The target was phosphonoacetaldehyde reductase from the Terrabacteria group, possibly a single domain of it: MKVSYLAGQAINITATTAPHAMSYKLTSLTGIAHGHAVSVTLPYVYKYMLEIAKKSEDKELKQTFVNLAKIFETSETKLFEVILNIFNEFELEKPTVTEDQLIELINDVNEERLQNNPVLLDKEAIEEIYRSALIVKK

The starting design was a 73-residue minibinder: SIEKIRQAQFILIDAPFEGTPVDEVKRQLSDLLKDFNKAERELLKRKLQYVQAFAGGLTPEEAQEIEDYIENN

Modelled complex:
Amino acid sequence: MKVSYLAGQAINITATTAPHAMSYKLTSLTGIAHGHAVSVTLPYVYKYMLEIAKKSEDKELKQTFVNLAKIFETSETKLFEVILNIFNEFELEKPTVTEDQLIELINDVNEERLQNNPVLLDKEAIEEIYRSALIVKK
Amino acid sequence: SIEKIRQAQFILIDAPFEGTPVDEVKRQLSDLLKDFNKAERELLKRKLQYVQAFAGGLTPEEAQEIEDYIENN
Repeated sequence: MKVSYLAGQAINITATTAPHAMSYKLTSLTGIAHGHAVSVTLPYVYKYMLEIAKKSEDKELKQTFVNLAKIFETSETKLFEVILNIFNEFELEKPTVTEDQLIELINDVNEERLQNNPVLLDKEAIEEIYRSALIVKK
Repeated sequence: SIEKIRQAQFILIDAPFEGTPVDEVKRQLSDLLKDFNKAERELLKRKLQYVQAFAGGLTPEEAQEIEDYIENN
């Protein structure tokens, strides 16, 4: 099966908008390209969602990540490592921000753009994701 | 060269999120690809496929068109 077809299936399965929603202010503050910002945050968005799905009683949510893992011929427990390794091959540097800039990032994320995300991402979740994806100085 | 591969990677990562038209992606890649060998071209196609798989932004037809361009130019 061609990887282009696999990519089309992944888009239909995940329906996540969180990496995109989290990228606009990061680009504005650091000057990195939009795709760079999405790429450094995306593995950690998926890590958070996988942890929530593991604890959830929502069978549809669990099945979403089962299906995604199948596409990449892995298990749910290994899926984060697969995603992280894929994006590590891009050799994208983690952007550096200050603590004040991190507060701006967290507060800038439009909660309405997160409504369609399969997992609720509150401000605590967004902070955890950014702290994993970025170098926070000061 | 490693710098040209990195530049090509950034073009491919940015395109779906900047809304860059496929013809413009091809133009940006054109000079970089002249010096790429087969292994470098396969690496670049793999990077495009993975970005598209997890972040999207291109139709399957657009992704295939860029992949074909990387292969043949």

The site on the target was largely helical. It included nonpolar residues such as Leu42, Phe72, Ile83, Ile86, Phe87 and Phe90, along with the polar His20, His34, Ser39 and Glu89. All structures and outcomes described here were computed predictions, and none was measured.

The starting design had no reliable placement on the target, so no contacts could be assigned to the helix 1 phenylalanine removed by F17A. This design ranked worse. It also lacked a defined binding mode, leaving the result unexplained.

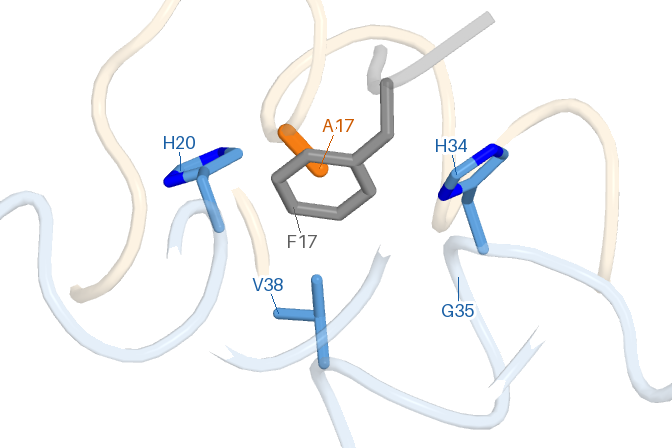
F17A, with the old side chain in gray, the new in orange, and target His20, His34, Gly35 and Val38 in blue. Only one of the repeated predictions is pictured each time, with dashes for its possible hydrogen bonds; the description keeps to bonds found in a majority of the models.

Y50L replaced a helix 3 tyrosine, likewise without assignable partners. It was predicted to stabilize the complex greatly, and the design became the current lead. The binder now docked with Leu50 against target Phe72, Ile83, Ile86 and Phe87. This nonpolar cluster probably accommodated a compact hydrocarbon more easily than a long, hydroxyl-bearing ring.

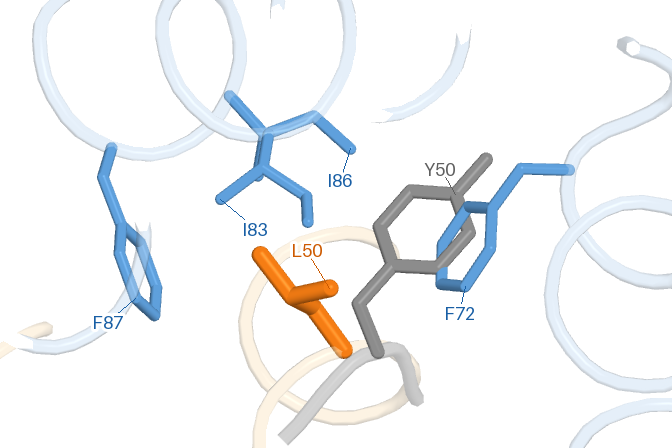
Y50L among target Phe72, Ile83, Ile86 and Phe87, with the old binder laid onto the new pose.

E18M and F54I came together. Binder Glu18, in helix 1, had grazed target Tyr24, while Phe54, in helix 3, had lain against target Thr16, Leu42, Tyr46, Leu68 and Ile83, its backbone hydrogen-bonded to Thr14. The pair was expected to hurt. Met18 reached target His20, but Ile54 retained only Tyr46. Losing the ring's broad coverage was a plausible cause, although neither mutation was tried alone.

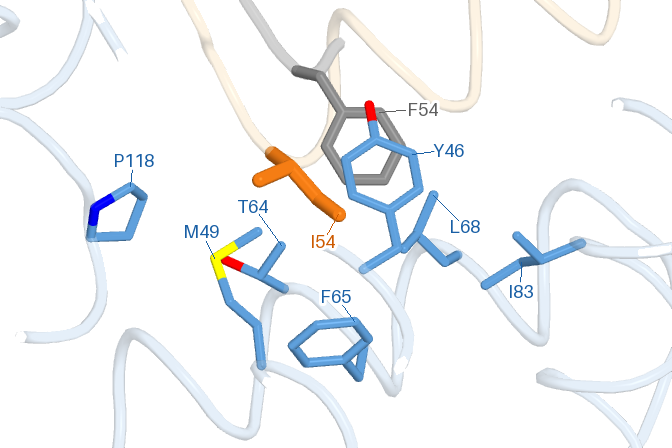
F54I with target residues including Tyr46, Met49, Leu68 and Ile83.

Q9N and D14H altered helix 1, where Gln9 had hydrogen-bonded to target Ser39 and touched Phe87, and Asp14 had brushed target His20, His34 and Gly35. The design ranked far worse and could no longer be placed reliably. Asparagine may have been too short to reach the serine, or histidine too bulky for its position.

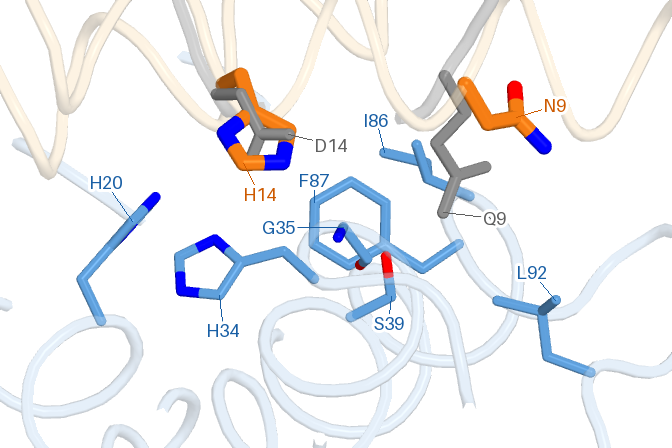
Q9N and D14H, laid onto the earlier pose, with target His20, His34, Ser39 and Phe87.

L43I and R46Y changed helix 3. Leu43 had rested on target Glu89 and Phe90, and Arg46 had lightly touched target Phe72, Val82 and Ile86. Together the mutations were predicted to destabilize the complex severely. No dependable pose remained to show which was responsible.

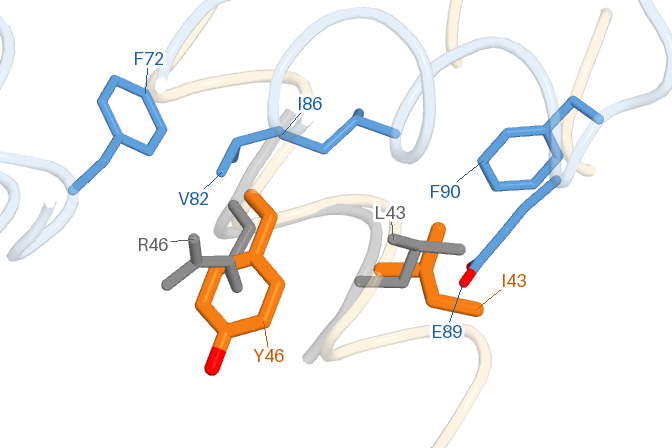
L43I and R46Y with target Phe72, Val82, Ile86, Glu89 and Phe90.

Q9F exchanged the glutamine beside target Ser39 and Phe87 for an aromatic residue. It ranked worse. Phe9 met target Phe87 and Phe90, and binder Lys47 gained a salt bridge to target Glu89, but the serine hydrogen bond disappeared and binder Ile13 and Val51 left Phe87. The gains apparently did not repay these losses.

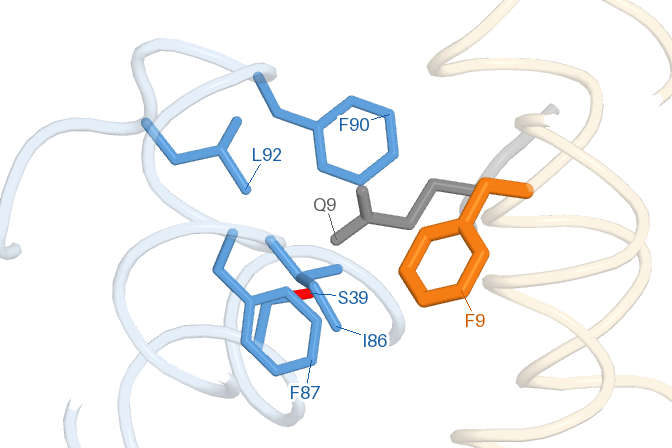
Q9F with target Ser39, Phe87 and Phe90.

E18K reversed the charge of the helix 1 glutamate that skimmed target Tyr24. It was expected to hurt badly, and the docking became uncertain. So marginal a contact did not explain the size of the effect.

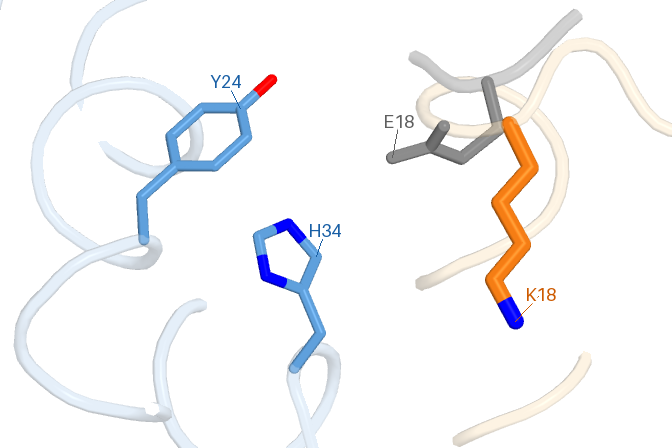
E18K with target Tyr24 and His34.

D14G removed the side chain lying loosely by target His20, His34 and Gly35. The mutation was predicted to destabilize the complex. Gly14 had no persistent partner, and binder Phe54 traded target Leu68 and Ile83 for Pro19. Glycine's flexibility may also have weakened helix 1.

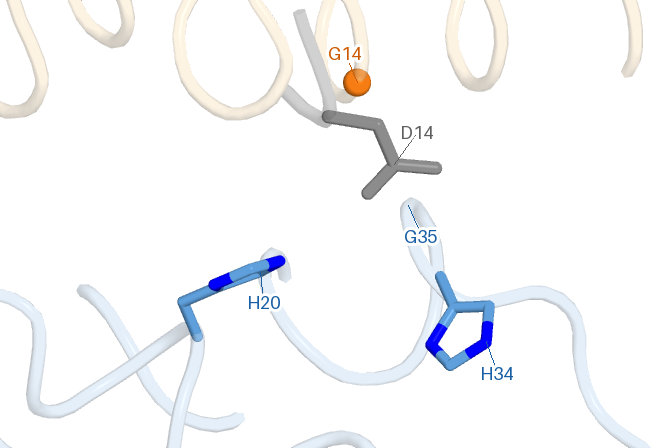
D14G with target His20, His34 and Gly35.

F17E and K47L spanned both helices. Phe17 had leaned on target His20, while Lys47 had touched target Ile86 and hydrogen-bonded to its backbone. The design ranked far better and became the current lead, with Y50L retained. Glu17 kept the His20 contact and formed a salt bridge with target Arg113, while Leu47 settled against target Ile86, Phe87 and Phe90. Leucine probably suited that nonpolar surface better than a charged chain, though this comparison could not divide the credit.

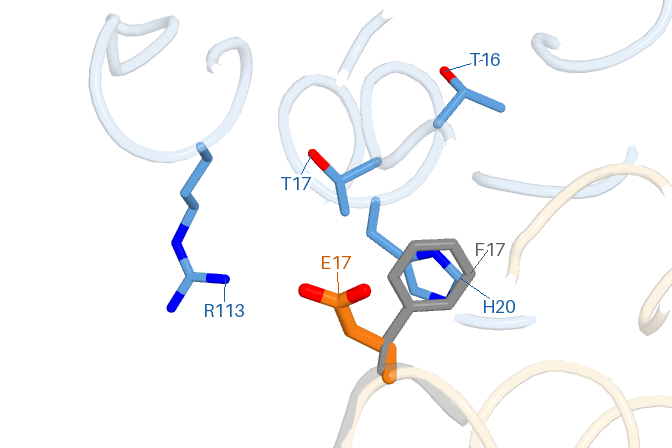
F17E with target Thr16, Thr17, His20 and Arg113.

E67L replaced a helix 4 glutamate that had no lasting contact with the target. It was predicted to be strongly destabilizing. Leu67 touched the target's Gln9 and Ala10, while binder Arg46 moved from target Ile86 to Phe72 and binder Gln49 lost a hydrogen bond to the backbone of target Ile71. The new peripheral contact may have drawn the binder out of a better fit.

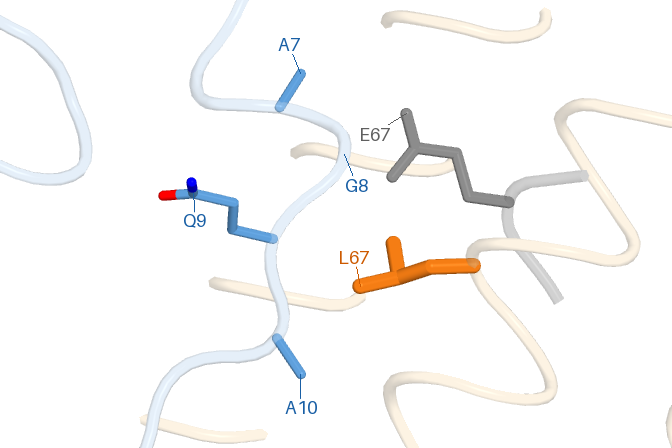
E67L with target Ala7, Gly8, Gln9 and Ala10.

Q52K and F54Y modified helix 3, where Gln52 had touched target Ala7 and Phe54 had covered target Thr16, Leu42, Tyr46 and Leu68. This design ranked far worse. The binder shifted, leaving Lys52 just within reach of target Ile11 and Ile71, and Tyr54 against target Val38 alone. An added hydroxyl may have been unwelcome in the mostly nonpolar pocket, but the lysine could also have contributed.

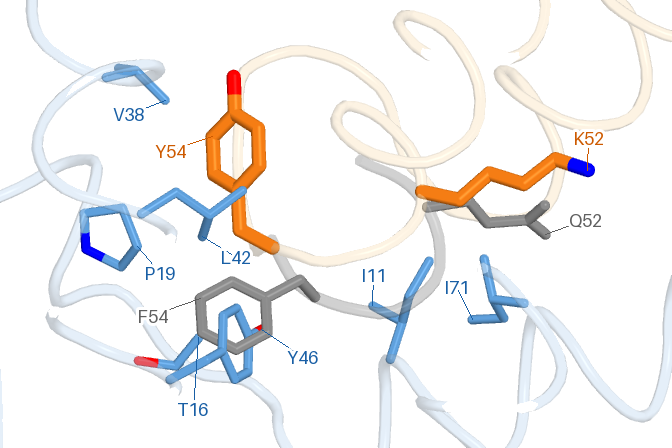
F54Y and Q52K with target Ile11, Val38, Leu42, Tyr46 and Ile71.

Q9F was tried again, now in a lead whose Gln9 bonded to target Ser39 and touched Phe90. The ranking was essentially unchanged, and the mutation was not kept. In a shifted pose, Phe9 lay against target Phe87 and Phe90, where added packing perhaps offset the missing hydrogen bond.

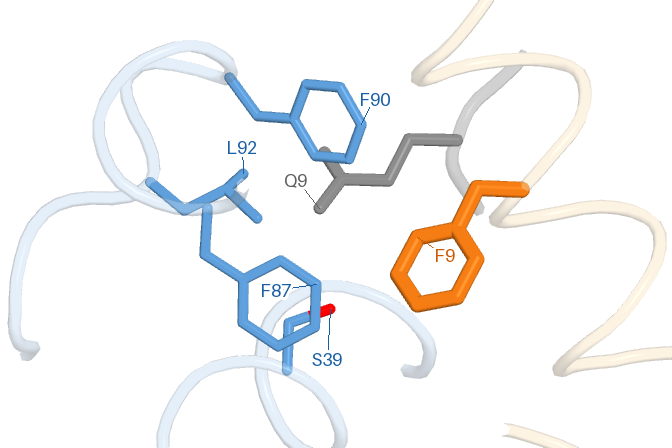
Q9F with target Ser39, Phe87, Phe90 and Leu92.

L47K restored lysine in place of the leucine on target Ile86, Phe87 and Phe90, leaving binder Glu17 intact. The reversal was expected to hurt greatly, and the binder lost its defined placement. Leu47 therefore appeared essential to the earlier gain, which F17E alone could not deliver.

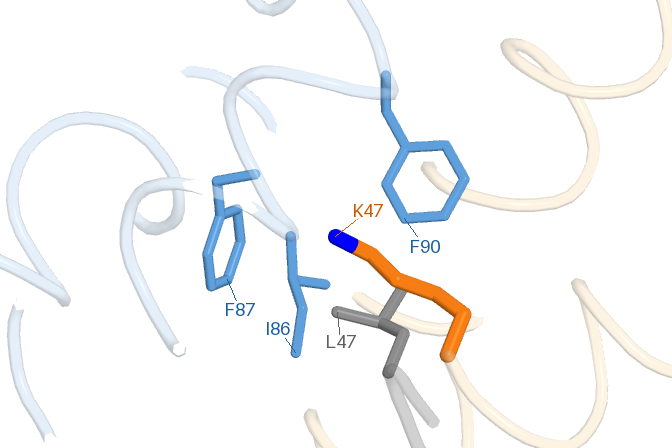
L47K with target Ile86, Phe87 and Phe90.

F10Y added a hydroxyl to the helix 1 ring seated on target Ala33, Gly35, His36 and Leu92. It ranked worse. Tyr10 kept the same partners, while binder Leu47 lost target Ile86 and Leu50 gained target Leu42. The contacts offered no clear explanation, though partly burying the hydroxyl may have been costly.

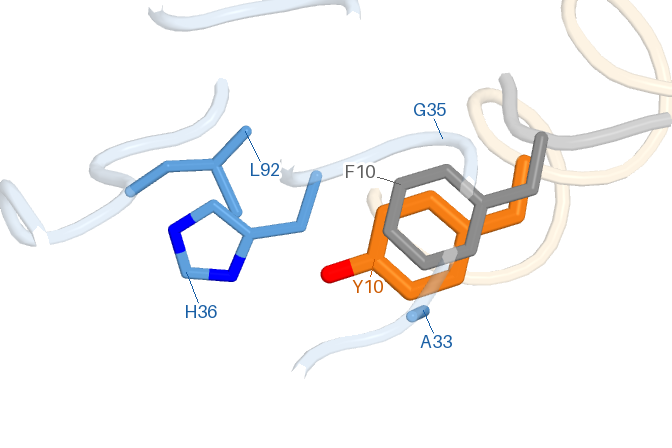
F10Y with target Ala33, Gly35, His36 and Leu92.

L47Y enlarged the helix 3 side chain facing target Ile86, Phe87 and Phe90. A large destabilization was predicted. Tyr47 hydrogen-bonded to target Ser39 and kept both phenylalanines but left Ile86, and binder Phe10 and Leu44 lost target Leu92 and Phe90, respectively. The ring probably disturbed packing that leucine had allowed.

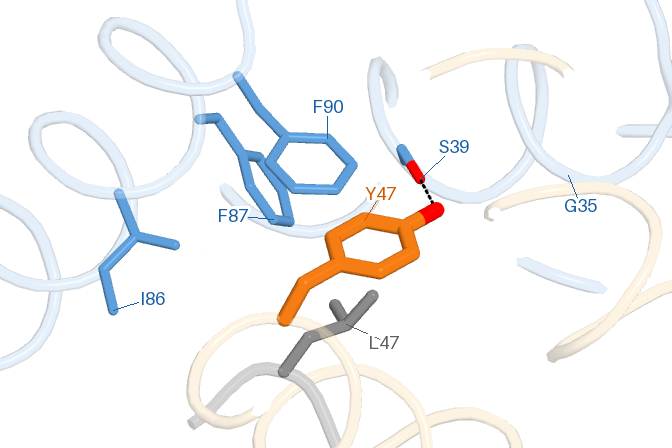
L47Y with target Ser39, Ile86, Phe87 and Phe90.

I5L changed the branching of a helix 1 residue resting on target Phe90. It was expected to help, and it was carried forward. Leu5 kept that partner, while binder Gln49 parted from target Ile71. No new contact explained the gain, which may have reflected leucine's greater preference for helices.

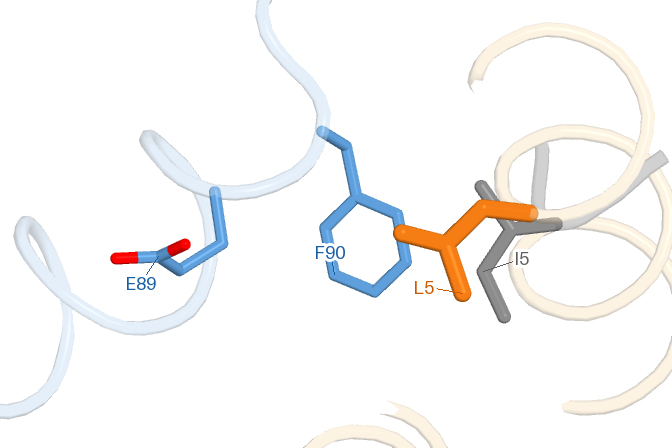
I5L with target Glu89 and Phe90.

The best design overall combined I5L, F17E, K47L and Y50L, ranked far better than the start, and had a confidently predicted interface: SIEKLRQAQFILIDAPEEGTPVDEVKRQLSDLLKDFNKAERELLKRLLQLVQAFAGGLTPEEAQEIEDYIENN

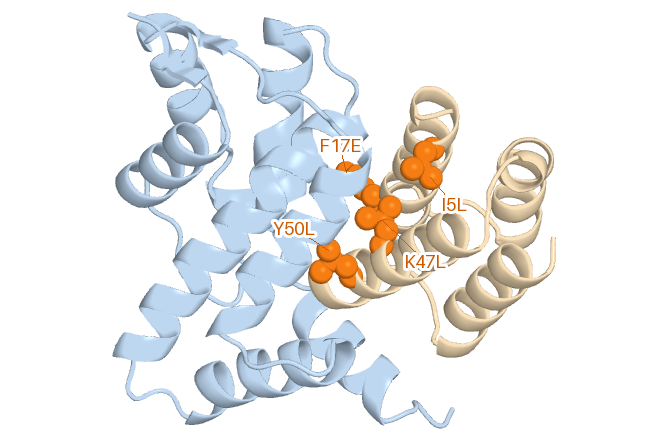
The final complex, with the target in pale blue, the binder in pale orange and the mutated side chains as orange spheres.

The predictions favored a binder that covered the target's nonpolar surface with helices 1 and 3. The clearest preferences were for leucine at binder positions 47 and 50, facing target Phe72, Ile83, Ile86, Phe87 and Phe90, with binder Leu5, Leu43 and Leu44 also gathered around Phe90. Phenylalanine was favored at binder position 10, against target Gly35 and His36, and probably at 54, against target Leu42 and Tyr46, although that position was only changed in paired mutations. Hydrogen bonds completed the modelled interface, from binder Gln9 to target Ser39, Glu17 to target His20, and Arg6 to the backbone of target Phe90 and Glu91.

The predictions disfavored tyrosine at binder positions 10, 47 and 50, lysine at 18 or 47, glycine at 14, and leucine at the outlying position 67. On the central nonpolar patch, they favored a well-fitted hydrocarbon even over a side chain that supplied a hydrogen bond.